# Antibody designs against CheX

Target, chemotaxis protein CheX from Rhodovulum imhoffii: MAPRRSPSAPDALYCFLNAARGRPVIIDVGRVEVVDAPRMQILLCAEREWRSAGVKFRLSNCTEIFRRGASMLGVDMEIFEQEPGA

Starting antibody Fv, numbered sequentially along each chain: VH: EVQLVESGGGLVQPGGSLRLSCAASGYTFTSLDIHWVRQAPGKGLEWVGMIDPKDGSKRFNPNFKDRFTISADTSKNTAYLQMNSLRAEDTAVYYCATLDQNSPDNDYWGQGTLVTVSS VL: DIQMTQSPSSLSASVGDRVTITCKSSQSESDDLVLIGGIAWYQQKPGKAPKLLIYWLDELASGVPSRFSGSGSGTDFTLTISSLQPEDFATYYCQQDYGDPYTFGQGTKVEIK

The predicted pose of the binder on its target:
């Protein structure tokens, strides 16, 4: 029986980012089928924190599904495409 | 010009101790972490650990934590790797490096120093 | 520990060939988010320290020729040399910094055919 793919819990994403402070981060979103507000809030806060610290942060493999989900939550994906520390 | 120069390598018997030095120059010593990476003859690269010279915080590969320690002296722009209870499998070239994952211009490596653990 | 498994262990190629080296991390694939730190690729020639080629997955280090490129999807990462040159015969390592310890792949030796 193949394991199902499920949305990562917000706790897991938060714990990863908390441990990775000060280090460059990439989060691959290519497998995301459900874009939810709690995880999006964590990603937005992280982008802001990393950018203000001059450390690289990026979402990779962004799909149309992800972009549409972000748009439905009122999130402009250009936020994740800004230069670090500029 | 940025330089990292390792020293202190040599022949040591099993169970012995050795301290390696990494002398840094050409940049602000406290601005970059210092990493130790080793390579056994004919083998790949293995991360040993690192120190942030600014505050002395450290991270270690668990395989070495109980035998190796890392320190830095900011007055001498030098990092150290103290190796205790050495074993034959610790035979390797030891590099210091500034494995800066945020900027390619800050990725500097020394030329390495050979440690041979042999009876 | 996150293990990085490179493939192939060695390869033989001619000048002008396109060369592809892959690296797979041992991170879980069951979650929809794949949490990556940075992925780097290093070149090493005998008797020399490693030299950074690619960092942060797909960014080219300063002074590295544009024939080198990096990419990744999920836990699979790739270094590509679009047209192999005589100076590219070396051993290549991937490296991750997502978790402690930082780990390198076991290396891929690129040799003259």
């Amino acid at each position: 029986m193949a394991p199902r793919r499920s949305p990562s819990a917000p706790d897991a994403l938060y714990c990863f980012l908390n441990a990775a402070r000060g280090r460059p981060v990439i989060i691959d979103v290519g497998r995301v089928e459900v874009v939810d507000a709690p995880r999006m809030q964590i990603l937005l806060c992280a982008e802001r924190e990393w950018r203000s610290a001059g450390v690289k942060f990026r979402l990779s493999n962004c799909t149309e599904i992800f972009r549409r989900g972000a748009s439905m939550l009122g999130v402009d994906m250009e936020i994740f495409e800004q230069e670090p520390g500029a | 010009e940025v330089q990292l120069v390792e020293s202190g390598g040599g022949l040591v018997q099993p169970g012995g101790s050795l301290r390696l030095s990494c002398a840094a120059s050409g940049y602000t010593f406290t601005s970059l972490d210092i990493h130790w990476v080793r390579q056994a003859p004919g083998k790949g690269l293995e991360w040993v650990g690192m120190i942030d010279p600014k505050d002395g915080s450290k991270r270690f590969n668990p395989n070495f934590k109980d035998r190796f320690t890392i320190s830095a002296d900011t007055s001498k722009n030098t990092a150290y790797l103290q190796m205790n209870s050495l074993r034959a499998e610790d035979t390797a070239v030891y590099y210091c490096a500034t494995l800066d994952q945020n900027s390619p211009d800050n990725d500097y490596w020394g030329q390495g120093t050979l440690v041979t653990v042999s009876s | 520990d996150i293990q990085m498994t490179q493939s192939p262990s060695s390869l033989s190629a001619s000048v002008g060939d396109r060369v592809t080296i892959t690296c797979k991390s041992s991170q879980s694939e069951s979650d929809d988010l794949v949490l990556i730190g940075g992925i780097a690729w290093y070149q090493q020639k005998p008797g020399k320290a490693p030299k950074l080629l690619i960092y942060w997955l797909d960014e080219l280090a300063s002074g590295v020729p544009s024939r080198f490129s990096g990419s990744g999807s999920g836990t699979d990462f790739t270094l590509t040399i679009s047209s192999l040159q005589p100076e590219d015969f070396a051993t290549y390592y991937c490296q991750q910094d997502y978790g402690d310890p930082y780990t390198f792949g076991q290396g891929t030796k690129v040799e003259i055919k």

All structures and binding effects here are computed estimates, untested by experiment.

## Design 1

Q: What does light-chain L57Y do in CDR-L2?

A: Predicted binding is reduced. Tyrosine rests against target I26 as leucine does, but hydrogen bonds elsewhere disappear, including those from light-chain E29 and S30 to target R5 and S6. The larger ring may shift the fit.

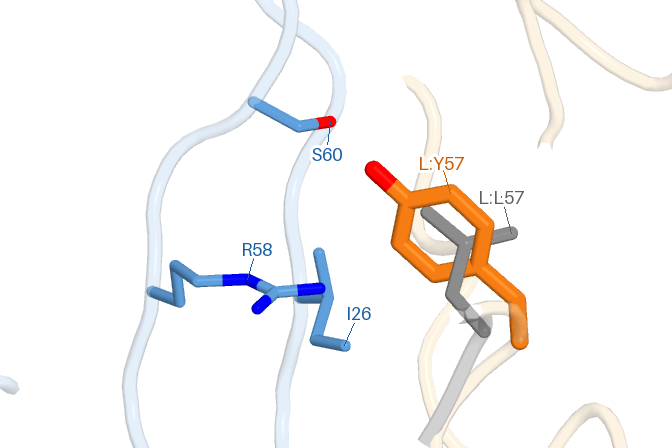
Light-chain L57Y near target I26, R58 and S60, with the old side chain gray, the new orange and target residues blue. Only one of the repeated predictions is pictured each time, with dashes for its possible hydrogen bonds; a bond that most other predictions lack is treated as absent in the text.

## Design 2

Q: How does light-chain E59D, in CDR-L2, compare with the incumbent?

A: Predicted binding is essentially unchanged, so E59 stays. Both acids form a salt bridge with target K56, whose flexible side chain probably accommodates either length.

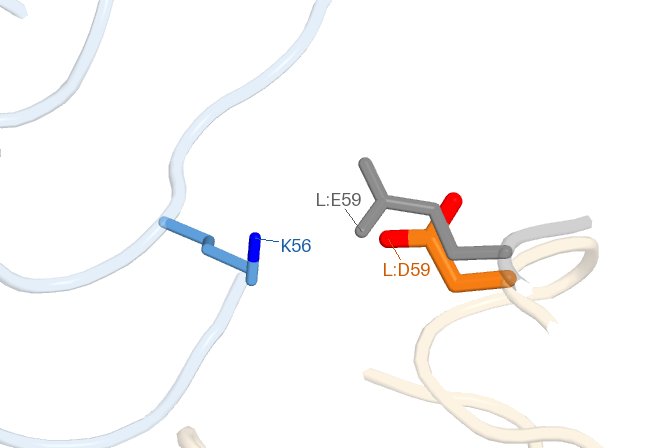
Light-chain E59D beside target K56.

## Design 3

Q: What follows from heavy-chain N102G in CDR-H3 plus light-chain I36P in CDR-L1?

A: The pair ranks far worse, and the complex cannot be modeled reliably. In the incumbent, N102 hydrogen-bonds to the backbone of target G54 and K56, while I36 pairs backbones with target I26. Glycine has no side chain and proline no backbone NH, so either could be responsible.

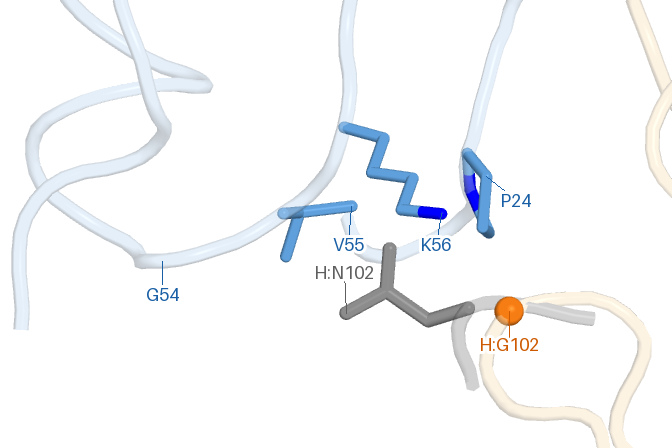
Heavy-chain N102G near target P24, G54, V55 and K56.

## Design 4

Q: How do light-chain L33I in CDR-L1 and L57M in CDR-L2 fare together?

A: They rank about level with the incumbent, which stays. I33 keeps leucine's contacts with target L13, V32 and R39 but loses S8 and I27, while M57 still meets target I26. These similar hydrophobic side chains seem tolerated as a pair.

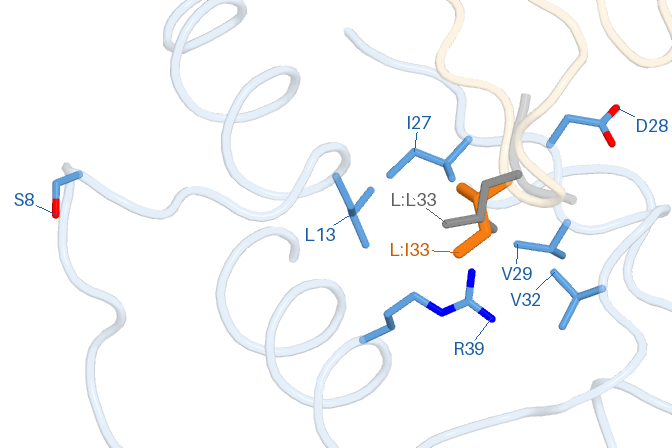
Light-chain L33I among target S8, L13, I27, V32 and R39.

## Design 5

Q: What is the effect of light-chain L35Y in CDR-L1?

A: It is expected to help, and this design becomes the incumbent. Tyrosine retains leucine's packing against target F16 and I27, extends it to L13 and hydrogen-bonds to the L13 backbone. A ring tipped with a hydroxyl seems to suit this hydrophobic patch with a polar group within reach.

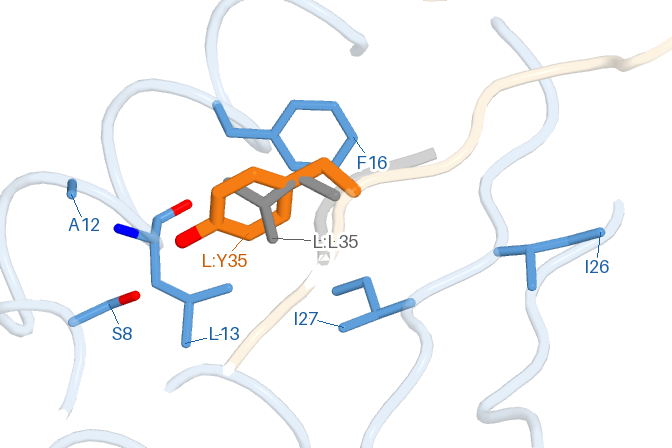
Light-chain L35Y beside target L13, F16 and I27.

## Design 6

Q: Where does light-chain D97E, in CDR-L3, rank?

A: About even with the incumbent, so it is not adopted. D97 hydrogen-bonds through its backbone to target R23, whereas E97 only grazes that residue. The bond apparently matters little.

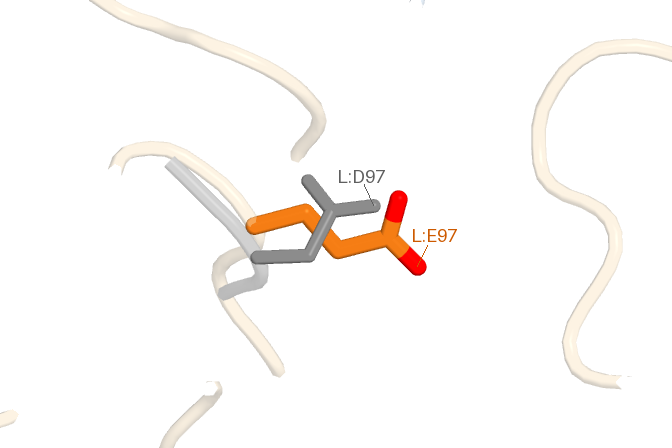
Light-chain D97E, with no target residue close enough to draw.

## Design 7

Q: What happens with light-chain Y35G and I36L, both in CDR-L1?

A: Predicted binding is sharply reduced. G35 gives up tyrosine's hydrogen bond to target L13 and hardly reaches F16 or I27. L36 preserves the pairing with target I26 and adds contact with D28. The loop's bonds to target R5 and S6 also vanish. Losing the ring is the likelier cause, though neither replacement is tested alone.

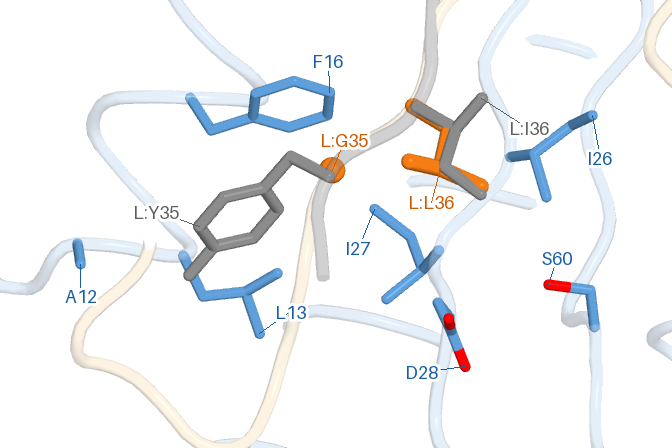
Light-chain Y35G and I36L near target L13, F16, I26, I27 and D28.

## Design 8

Q: How does heavy-chain N102S in CDR-H3 perform alongside light-chain D58Y in CDR-L2?

A: The design is far inferior by the score. The shorter S102 still touches target P24 but loses V55 and the hydrogen bonds to G54 and K56. Y58 trades a salt bridge with target R58 for packing and a hydrogen bond, and light-chain W56 loses its bond to that arginine. Either replacement could be costly.

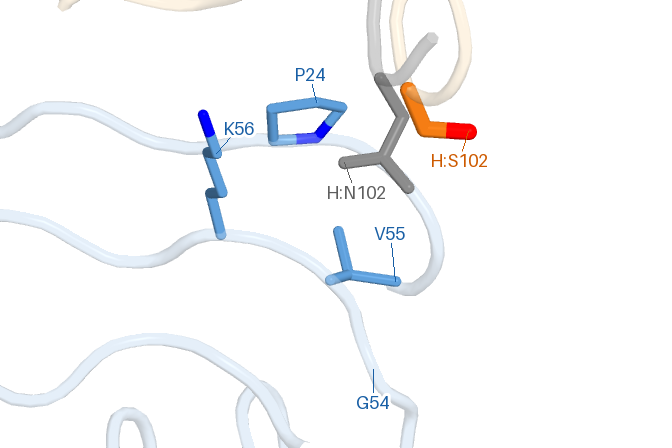
Heavy-chain N102S near target P24, G54, V55 and K56.

## Design 9

Q: What comes of light-chain G38S in CDR-L1 with light-chain D97E in CDR-L3?

A: Predicted binding is improved, and both enter the incumbent. S38, like glycine, only brushes target P24, and E97 again gives up the bond to target R23. Since D97E alone is neutral, G38S probably supplies the gain, alone or through the combination. The contacts do not explain it, though serine might stiffen the loop.

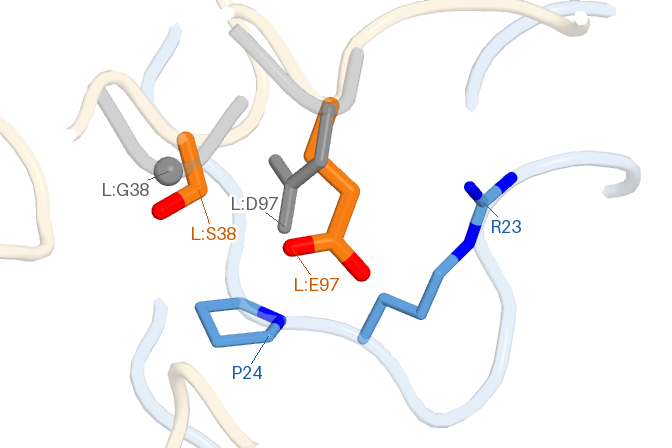
Light-chain G38S and D97E with target R23 and P24.

## Design 10

Q: What do light-chain E29S and Y35L do in CDR-L1?

A: Together they are expected to hurt. L35 keeps target F16 and I27 but forfeits tyrosine's hold on L13, undoing the earlier gain. The backbone at position 29 bonds to target R31 instead of R5, and light-chain S30 and D32 release target S6, which may add to the cost.

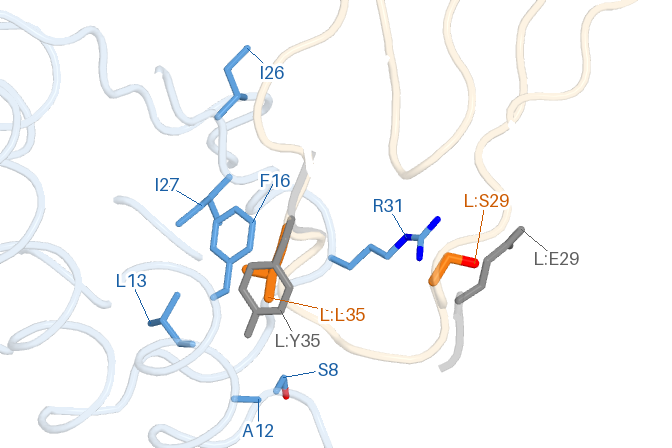
Light-chain E29S and Y35L near target L13, F16, I27 and R31.

## Design 11

Q: How does the CDR-L1 charge reversal light-chain D32K fare?

A: It ranks far worse. D32 forms a salt bridge with target R39, hydrogen-bonds to the S6 and S8 backbone, and lies against P7, R31 and V32. Lysine keeps only R31. A long, positive side chain probably fits poorly among these arginines, even though light-chain D31 takes over the bridge to target R39.

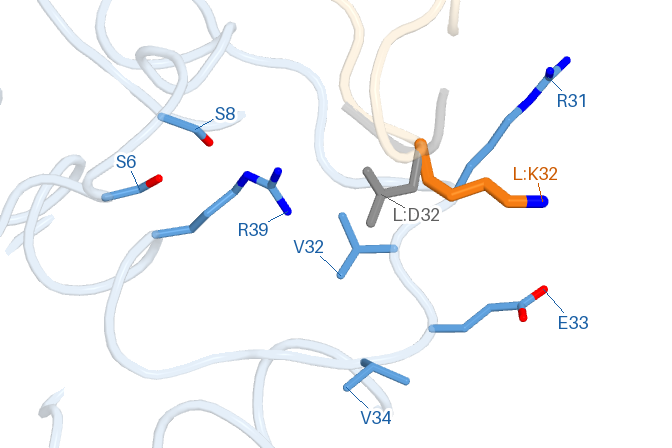
Light-chain D32K near target S6, S8, R31, V32 and R39.

## Design 12

Q: What does light-chain I36Y change in CDR-L1?

A: The design is inferior by the score. Tyrosine retains isoleucine's backbone pairing and packing with target I26, so local contacts offer no explanation. Light-chain Y102 stops packing against target R23, perhaps because the added bulk nudges the interface.

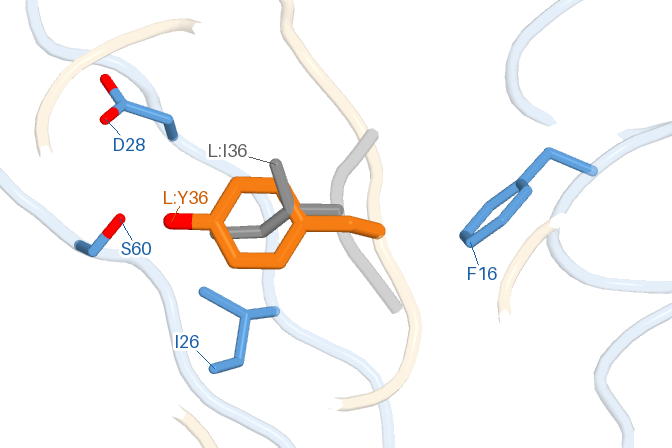
Light-chain I36Y near target F16, I26, D28 and S60.

## Design 13

Q: How do light-chain D32Q in CDR-L1 and Y98S in CDR-L3 compare with the incumbent?

A: Predicted binding is reduced. The uncharged Q32 hydrogen-bonds to the target E33 backbone but loses aspartate's links to S6, S8 and R39. The small S98 scarcely reaches target F16, which tyrosine leans on. Both losses may contribute.

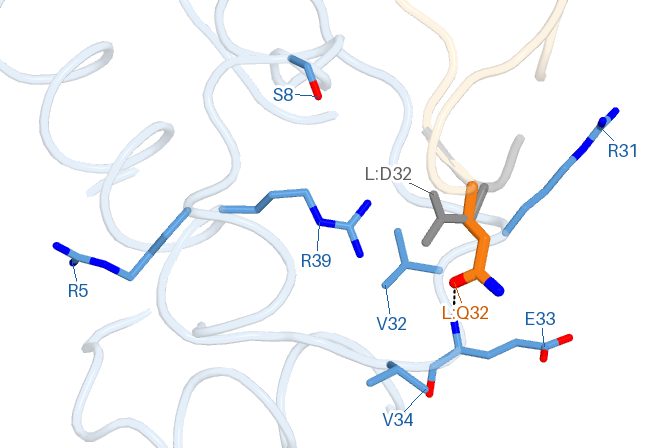
Light-chain D32Q near target S8, V32, E33 and R39.

## Design 14

Q: What results from light-chain Y35Q in CDR-L1 plus Y102D in light-chain CDR-L3?

A: They are expected to hurt considerably. Q35 still touches target L13, F16 and I27, but lacks tyrosine's ring and its hydrogen bond to L13. Y102 packs against and hydrogen-bonds to target R23, whereas D102 makes no stable contact despite its complementary charge, perhaps for lack of reach. Their separate effects are unknown.

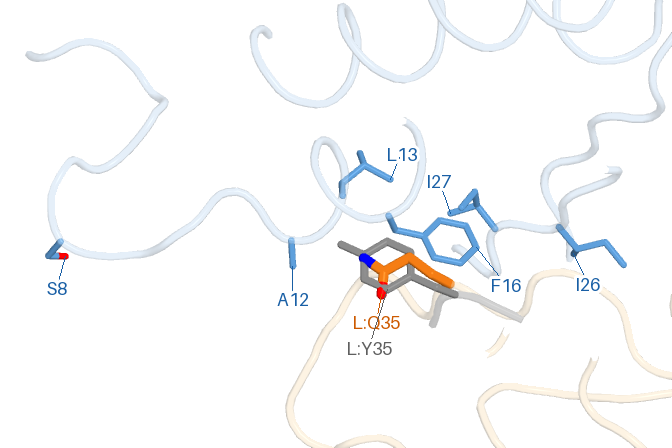
Light-chain Y35Q beside target L13, F16 and I27.

## Design 15

Q: Where does heavy-chain Q101N in CDR-H3 rank when paired with light-chain D32N in CDR-L1?

A: Far worse than the incumbent. N101 settles against target P24, which glutamine only skims. N32 resembles aspartate in shape but lacks its charge, and it loses target S6, S8 and R39 while bonding to the R31 backbone. That loss is the more plausible cause, although the replacements are not separated.

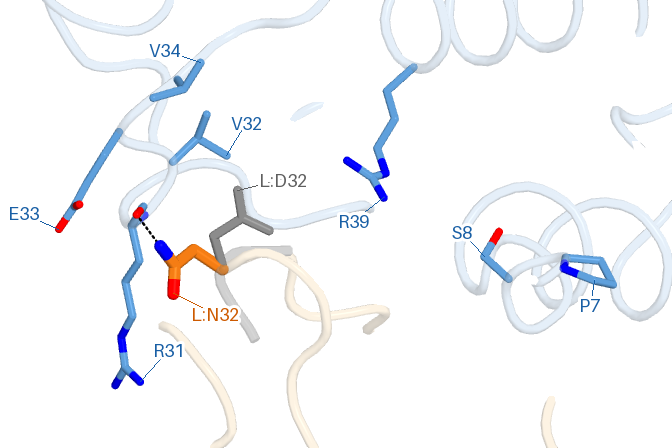
Light-chain D32N near target P7, S8, R31 and R39.

## Design 16

Q: What is the outcome of light-chain D32E and S38L in CDR-L1?

A: Predicted binding is greatly reduced. The longer E32 preserves the salt bridge with target R39 but loses the bonds to S6 and S8, suggesting that charge alone is insufficient. L38 makes fuller contact with target P24 than serine does, while heavy-chain N102 loses its bonds to target G54 and K56. Crowding by leucine may therefore share the blame.

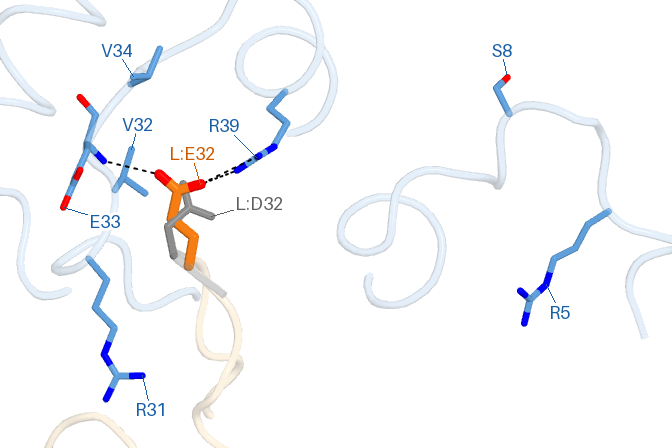
Light-chain D32E near target S8, V32 and R39.

## What the predictions favor

Design 9 is the overall best. It carries light-chain L35Y, G38S and D97E, ranks far better than the start and has a confidently modeled interface.

Its sequence: VH: EVQLVESGGGLVQPGGSLRLSCAASGYTFTSLDIHWVRQAPGKGLEWVGMIDPKDGSKRFNPNFKDRFTISADTSKNTAYLQMNSLRAEDTAVYYCATLDQNSPDNDYWGQGTLVTVSS VL: DIQMTQSPSSLSASVGDRVTITCKSSQSESDDLVYIGSIAWYQQKPGKAPKLLIYWLDELASGVPSRFSGSGSGTDFTLTISSLQPEDFATYYCQQEYGDPYTFGQGTKVEIK

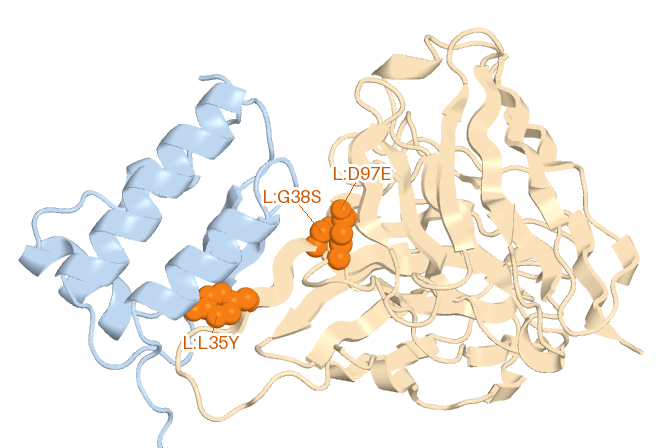
The final complex, with the target pale blue, the antibody pale orange and side chains that differ from the start as orange spheres.

Light-chain CDR-L1 carries much of the modeled interface, with V34, I36 and G37 pairing backbones with the target strand at I26 and D28. The predictions favor a short acid, aspartate, at light-chain 32, for target R39, S6 and S8, and tyrosine at light-chain 35, for target L13, F16 and I27. They also favor medium-sized hydrophobic residues at light-chain 33, 36 and 57, serine at 38, and either acid at 59, facing target K56.

Heavy-chain N102 and light-chain D58, Y98 and Y102 appear worth keeping, though each is replaced only in combination. Light-chain W56, never varied, spans target I26 and K56 to R58.

The predictions disfavor a positive charge at light-chain 32 and tyrosine at 36 or 57, and they suggest caution with proline in the paired strand. Every design that loosens CDR-L1's hold on target R5 and S6 also ranks worse.